A nanobody against Chloroflexota ribosome-binding factor A

The starting design is a 119-residue nanobody that sits on ribosome-binding factor A from Chloroflexota using all three CDRs and one framework face.

Target, possibly a single domain of the protein: MAVPTRRQRRVNAVIRQALSELLQRDVADPRIGFATVTDVDTTSDLRQAHVYVSFLGTPEEQKEGLTALRKATSYLRRQLADMVYLRYVPELFIHLDESTERGLRIDRILDDLAISPEQEEE

Starting nanobody: QVKLEESGGGLVQAGRSLRLSCAASEHLSSFSAMGWFRQAPGKERESVAVITIRSGITSYADSVKGRFTISRDNAKKTLYLQMNSLKPEDTAVYYCAARARDPSGYISWGQGTQVTVSS

Backbone model:
């Protein structure tokens, strides 16, 4: 896995926080009511964001939640455009977070929190 | 710290009903979603019913649709699960869960209440 640049880490943190907030603003689908954004990984050109999401429940329930969230990506991207001040809002690709090692996800989250998410014109 | 306490479980014959309660230590408006989950011996924990707190929209597992109803009473800070037409397959420990309305999205869990349905 390539180490993200400082700019990528900053964008990752901004998008992760905004998406987490959106999932808590009563996105009106209970199948994603316990969905948690665990990681965001943008491409180096900042045009695509790979968003990792955990869901509670059985594998089938997780698949249903993923399907529901994927159907909402255009809406989420439009909402992101109003929440983050990026010149280009990346296209969103949603993935299940199937990691059984919370330590790896926790370490990445702690790294993102150590970098203050400042809104900057690009 | 949010505390969730389940009650209402027990041993019942198939075809009978139970109502589970989950008392929260905070107003329910502190949560974006609440739900009931269950875990039977030897199986993974599964979702049973979820409600979005602000909008009141519900979702149910296919195995319980038409038999179970999730509801809440904001004044009593309590989430309910009405379980009708119980089947032996509904035997499990039932857990209440609540998701915090903040950027962390922290999920609080109750200790669980046993429901046993005899044939």
């Amino acid at each position: 896995m390539a180490v993200p640049t400082r700019r990528q880490r900053r964008v990752n943190a901004v998008i992760r926080q905004a998406l987490s907030e959106l999932l808590q603003r009563d996105v009106a689908d209970p199948r994603i009511g316990f969905a948690t954004v665990t990681d965001v990984d943008t491409t180096s050109d900042l045009r695509q964001a790979h968003v990792y999401v955990s869901f509670l429940g059985t594998p089938e329930e997780q698949k249903e939640g993923l399907t529901a969230l994927r159907k909402a990506t255009s809406y989420l991207r439009r909402q992101l455009a109003d929440m983050v001040y990026l010149r280009y809002v990346p296209e969103l690709f949603i993935h299940l977070d199937e990691s059984t090692e919370r330590g790896l996800r926790i370490d990445r989250i702690l790294d993102d929190l150590a970098i203050s998410p400042e809104q900057e014109e690009e | 710290q949010v505390k969730l306490e389940e009650s209402g479980g027990g041993l019942v014959q198939a075809g009978r009903s139970l109502r589970l309660s989950c008392a929260a230590s905070e107003h329910l408006s502190s949560f974006s979603a609440m739900g009931w989950f269950r875990q039977a011996p030897g199986k993974e924990r599964e979702s049973v019913a979820v409600i979005t707190i602000r909008s009141g929209i519900t979702s149910y597992a296919d195995s319980v649709k038409g038999r179970f109803t999730i509801s809440r009473d904001n004044a009593k800070k309590t989430l309910y699960l009405q379980m009708n037409s119980l089947k032996p397959e509904d035997t499990a420990v039932y857990y209440c869960a609540a998701r915090a309305r903040d950027p962390s999205g922290y999920i609080s869990w109750g200790q669980g209440t046993q429901v046993t349905v005899s044939s």

Numbering runs sequentially along each chain, without an antibody scheme. All structures and outcomes here are computed, and no affinity has been measured.

The binder's A33, F37, V50, A97, R99 and I107 surround target F34, which lies in a loop. CDR2 covers target P30, while framework F37 and W109 rest against target L56. At the polar edge, binder R54 and R101 form salt bridges with target D26, and the CDR3 backbone hydrogen-bonds to target Q24. This design is the current lead as we begin.

1. G35S, R54H and R101E together are predicted to be very unfavorable. Binder G35, in CDR1, grazed target F34, and both arginines paired with target D26. The mutant has no reliable pose to inspect, but removing both positive charges and putting an acid near an aspartate is a plausible cause.

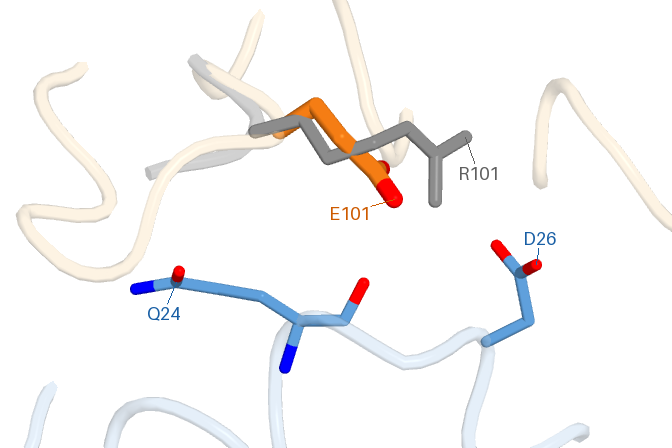
R101E overlaid on the lead's pose near target Q24 and D26, with the old side chain gray, the new one orange and target residues blue. These views use one predicted model apiece and draw its polar contacts as dashes; the text goes by what most predictions agree on, which may be fewer bonds.

2. With R54L, D102Q and P103G, predicted binding drops. L54 loses the salt bridge to target D26 and finds no stable partner. In CDR3, G103 keeps its backbone hydrogen bond to target Q24, but Q102 loses its own. Either loss could matter, as could the flexibility of glycine in place of proline.

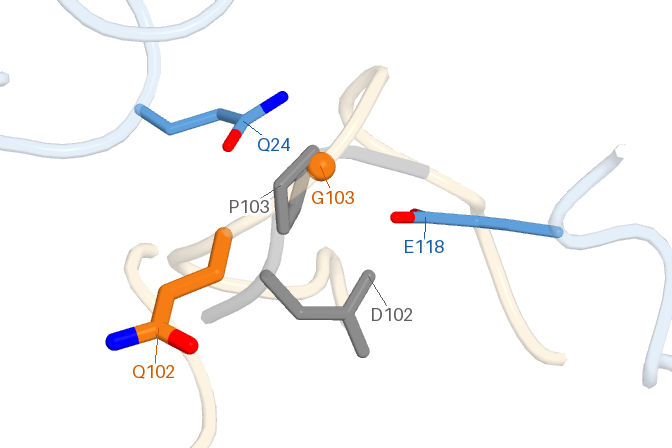
P103G and D102Q with target Q24 and E118.

3. The I57S mutant models as a stronger binder and becomes the current lead. In CDR2, isoleucine lay against target A28 and P30, whereas serine keeps only P30. The gain belongs to this replacement, though a lost contact hardly explains it. Perhaps the smaller side chain lets the two loops settle together more comfortably.

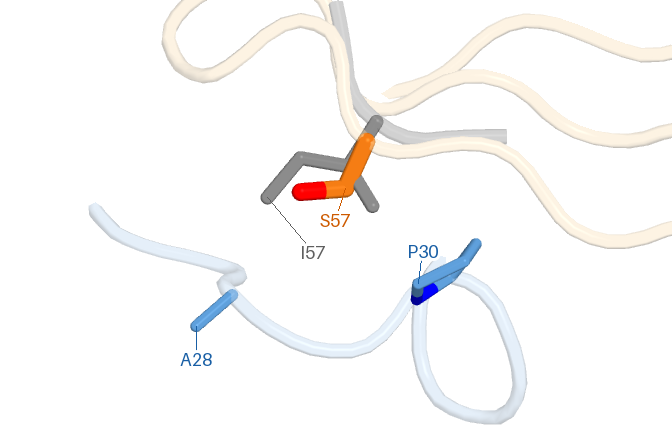
I57S with target A28 and P30.

4. V50L, S104T, G105Q and I107W probably impair binding severely. Binder V50 and I107 flanked target F34, while S104 and G105 skimmed target Q24. No dependable pose emerges. All four side chains grow, so crowding is a reasonable guess, particularly around F34.

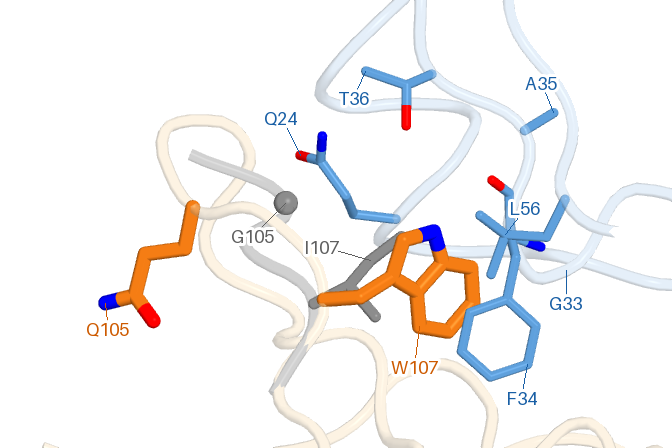
I107W and G105Q overlaid on the lead's pose, near target Q24, F34, T36 and L56.

5. The R54K mutant should bind about as well as the current lead, which stays. In the lead's model, R54 has already left its salt bridge and only brushes target R25. Lysine similarly brushes target D26, and binder R99 loses a hydrogen bond to the target G33 backbone. Either basic residue seems acceptable at this loose edge.

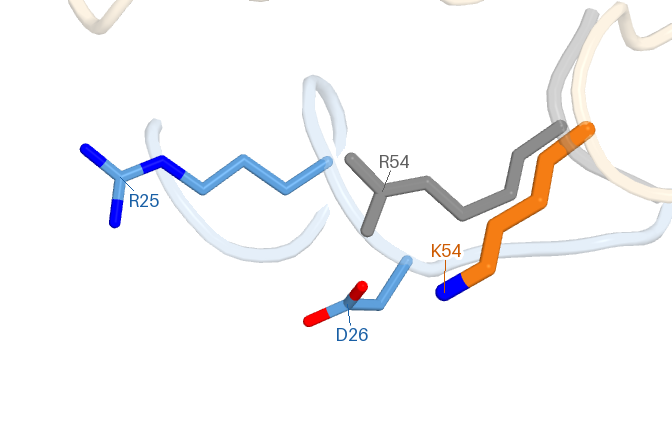
R54K with target R25 and D26.

6. The combination T52I, S59G, R99K and P103S increases predicted affinity and is carried forward. In CDR2, T52 touched target V27 and P30, whereas I52 lies along A28, D29 and P30. G59 largely releases target P30. K99 keeps its contact with target F34 and its hydrogen bond to the A35 backbone, but drops those to G33 and T36. S103 loses the backbone bond to target Q24. With polar contacts lost, isoleucine's nonpolar fit is an attractive explanation, though it is not isolated.

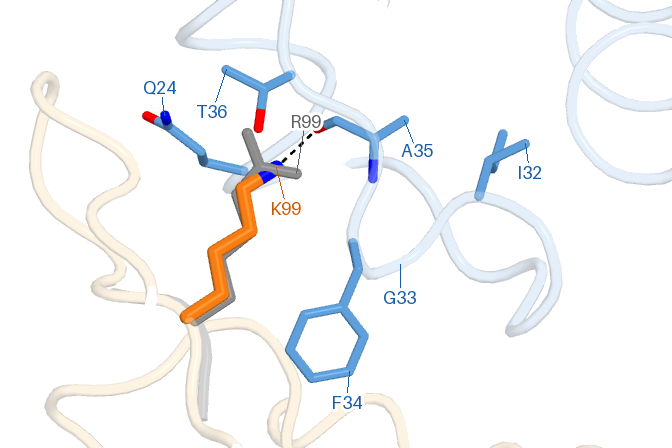
R99K with target G33, F34, A35 and T36.

7. G35Y, G59L and D102N are strongly unfavorable in the prediction, leaving no convincing pose. The binder glycines lay just beside target F34 and P30, and D102 bonded to target Q24 through its backbone. Asparagine could in principle keep that bond, so I suspect the two bulky side chains lack room.

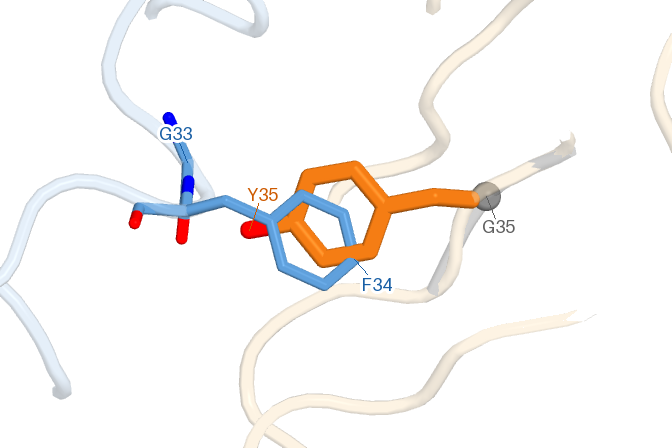
G35Y overlaid on the lead's pose, near target G33 and F34.

8. Given A33Y, S55T, S57G and S104A, computed binding falls sharply, and the binder cannot be placed with confidence. Its A33 sat against target G33 and F34, and its S57 against P30, while S55 and S104 made only glancing contacts. A tyrosine may not fit where alanine's methyl group did, although the other replacements could contribute.

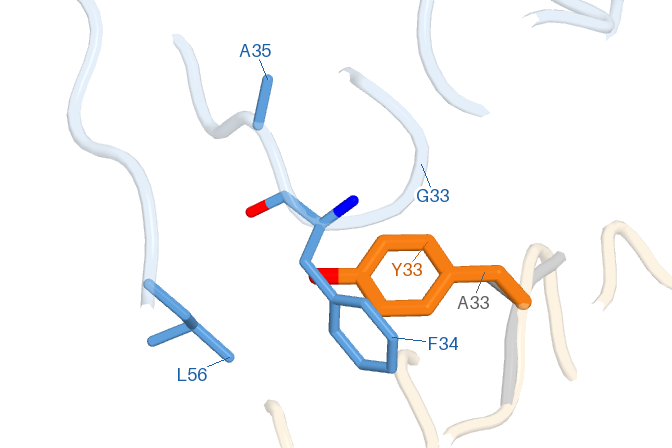
A33Y overlaid on the lead's pose, near target G33, F34, A35 and L56.

9. The mutant carrying I52N, S57I and K99R appears a much weaker binder in the model. N52 trades packing along target A28 to P30 for a hydrogen bond to the V27 backbone. I57 touches target A28 instead of P30, and binder A33 loses target G33. R99 keeps lysine's contacts and adds target Q24, and binder S47 gains a hydrogen bond to target E61. The new polar contacts apparently cannot make up for uncovering the proline.

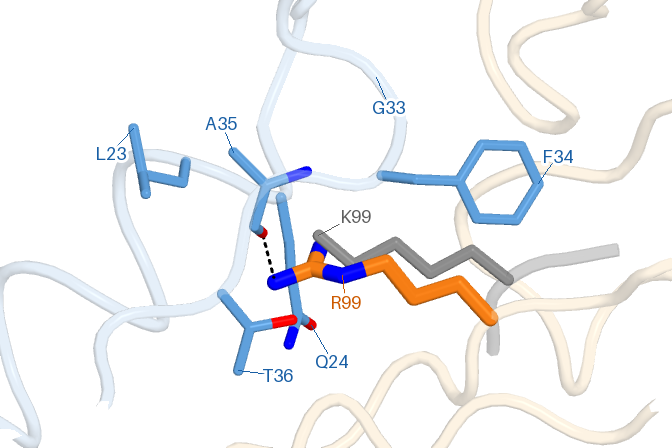
K99R with target Q24, G33, F34 and A35.

10. S55T, A97M, K99R and A100F probably weaken binding greatly, and no trustworthy pose results. Binder A97 and K99 bordered target F34, while S55 and A100 grazed target A28 and Q24 respectively. Arginine at 99 was accommodated in earlier leads, so the bulk replacing the two CDR3 alanines is the likelier problem.

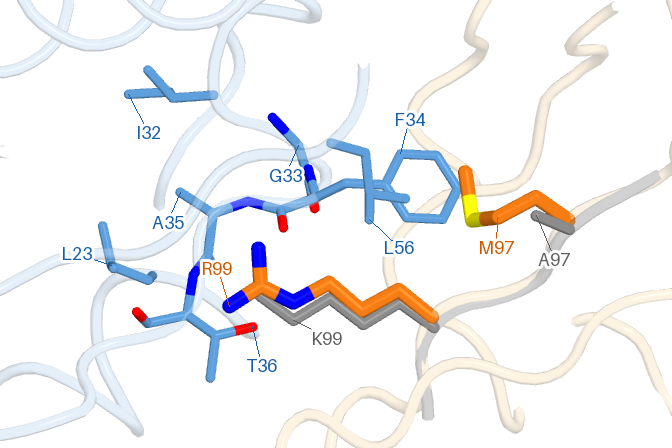
K99R and A97M overlaid on the lead's pose, near target G33, F34, A35 and L56.

11. The S55W, T58L, Y106R mutant should bind more tightly than the current lead, and it takes over. S55 scarcely reached target A28, but W55 lies against it and hydrogen-bonds to the target R25 backbone. Binder S57 gains a hydrogen bond to the target A28 backbone, although binder R54 now sits near the like charge of target R25. Position 58 still only skims target P30, and 106 has no lasting contact before or after. The contacts point to tryptophan, which offers both a broad surface and a hydrogen-bond donor, but it is not tested alone.

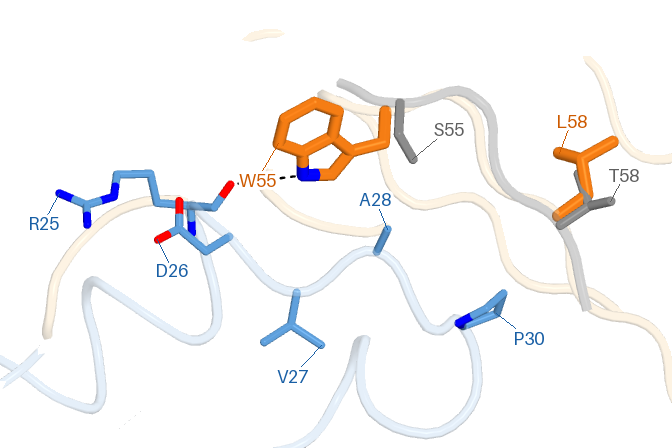
S55W and T58L with target R25, A28 and P30.

12. Introducing G59I, K99N, A100S and G105Q greatly decreases predicted affinity, with no well-defined pose. Binder K99 spanned target F34 to reach the A35 backbone, and asparagine may be too short for that. The other three positions made light contact with target P30, Q24 or T36, and enlarging the two glycines could add crowding.

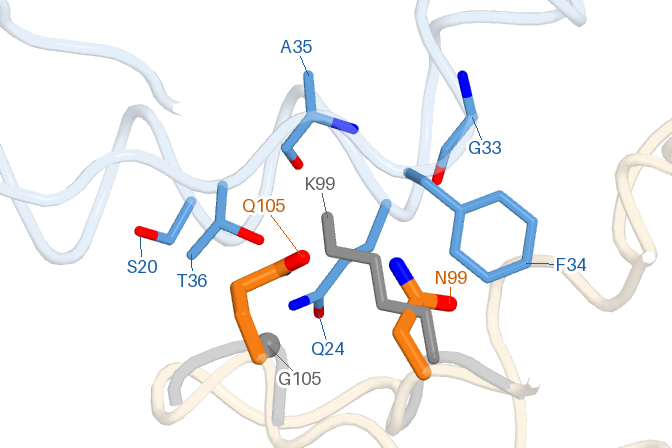
G105Q and K99N overlaid on the lead's pose, near target Q24, F34, A35 and T36.

13. S32K, A33G, S57T and R101Q are computed to be highly unfavorable. In the lead, binder S32 met target Q24, A33 met target G33 and F34, and S57 bonded to the target A28 backbone, while R101 was peripheral. Without a credible pose the cause is open, but glycine removes a methyl group beside F34, and lysine may crowd Q24.

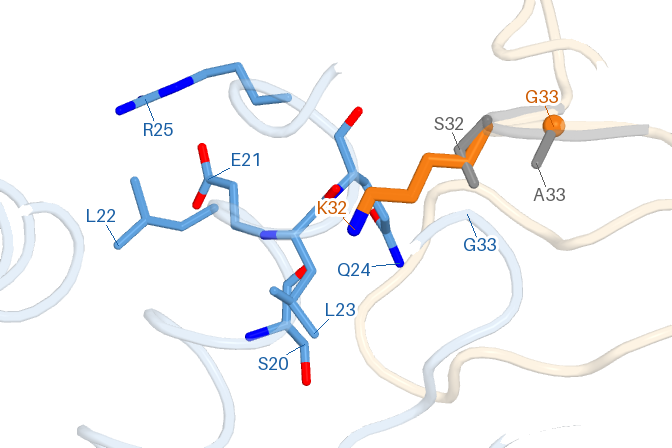
S32K and A33G overlaid on the lead's pose, near target Q24, R25 and G33.

14. With V50I, R54H, G105M and I107Y, modelled binding drops steeply. I50 keeps valine's contacts with target P30 and F34. Y107 still meets target F34 and L56 and adds hydrogen bonds to the F34 backbone and T36, while binder S47 gains one to target E61. M105 only grazes target T36. H54 loses a hydrogen bond to the target R25 backbone, but also sheds the like-charge pairing. These contacts do not explain so large a fall.

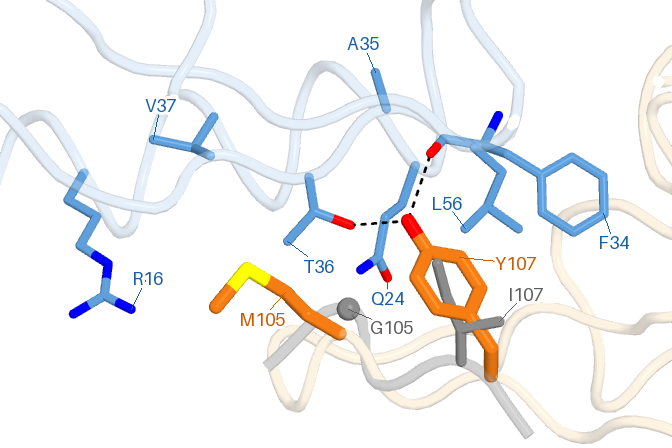
I107Y and G105M with target Q24, F34, T36 and L56.

15. V50E, L58V, K99L and S103G probably impair binding heavily, and the pose becomes uncertain. Binder L58 and S103 were marginal contacts. Glutamate at 50, however, would put a charge against nonpolar target P30 and F34, and leucine at 99 cannot make a side-chain hydrogen bond to target A35. Either could be costly.

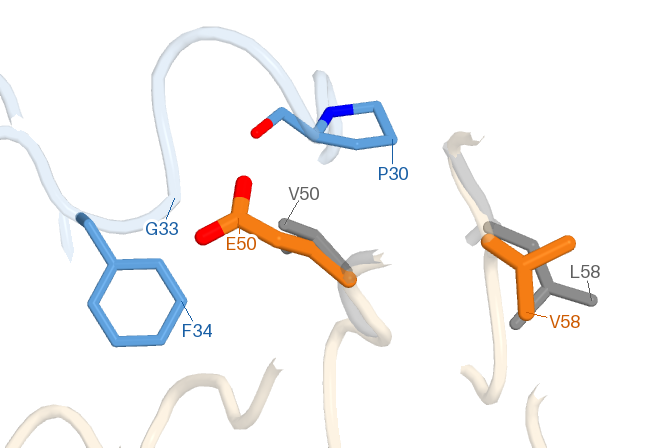
V50E and L58V overlaid on the lead's pose, near target P30, G33 and F34.

The best design overall is mutant 11, which carries T52I, S55W, I57S, T58L, S59G, R99K, P103S and Y106R. It is predicted to bind far better than the start, with a confidently modelled interface.

Final nanobody: QVKLEESGGGLVQAGRSLRLSCAASEHLSSFSAMGWFRQAPGKERESVAVIIIRWGSLGYADSVKGRFTISRDNAKKTLYLQMNSLKPEDTAVYYCAAKARDSSGRISWGQGTQVTVSS

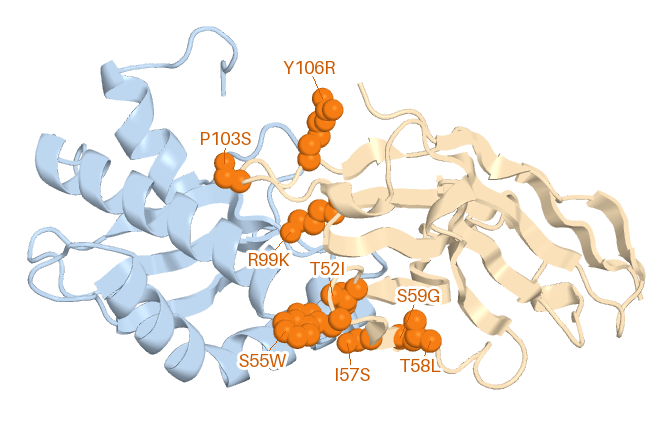
The final complex, with the target pale blue, the binder pale orange and side chains that differ from the start as orange spheres.

The predictions favor a binder that keeps a snug, largely nonpolar pocket around target F34 and L56. That means small A33, G35 and A97, aliphatic V50 and I107, and aromatic F37 and W109. A long basic side chain at binder 99 reaches the target A35 backbone, while binder S32 and the D102 backbone hold target Q24.

The room for predicted improvement lies mainly in CDR2, along target R25 to P30. The favored arrangement has nonpolar I52, a large aromatic at 55 and a small serine at 57, with hydrogen bonds to the target backbone. Of these, only S57 is shown to help on its own. Binder 54 appears to accept arginine or lysine, and the final model does without the starting salt bridges to target D26.

The predictions argue against added bulk or an acid in the F34 pocket, against large residues at binder 59 and 105, and against trading packing on target P30 for extra hydrogen bonds. These cautions all come from combined replacements, so they are firmer as a pattern than for any one position.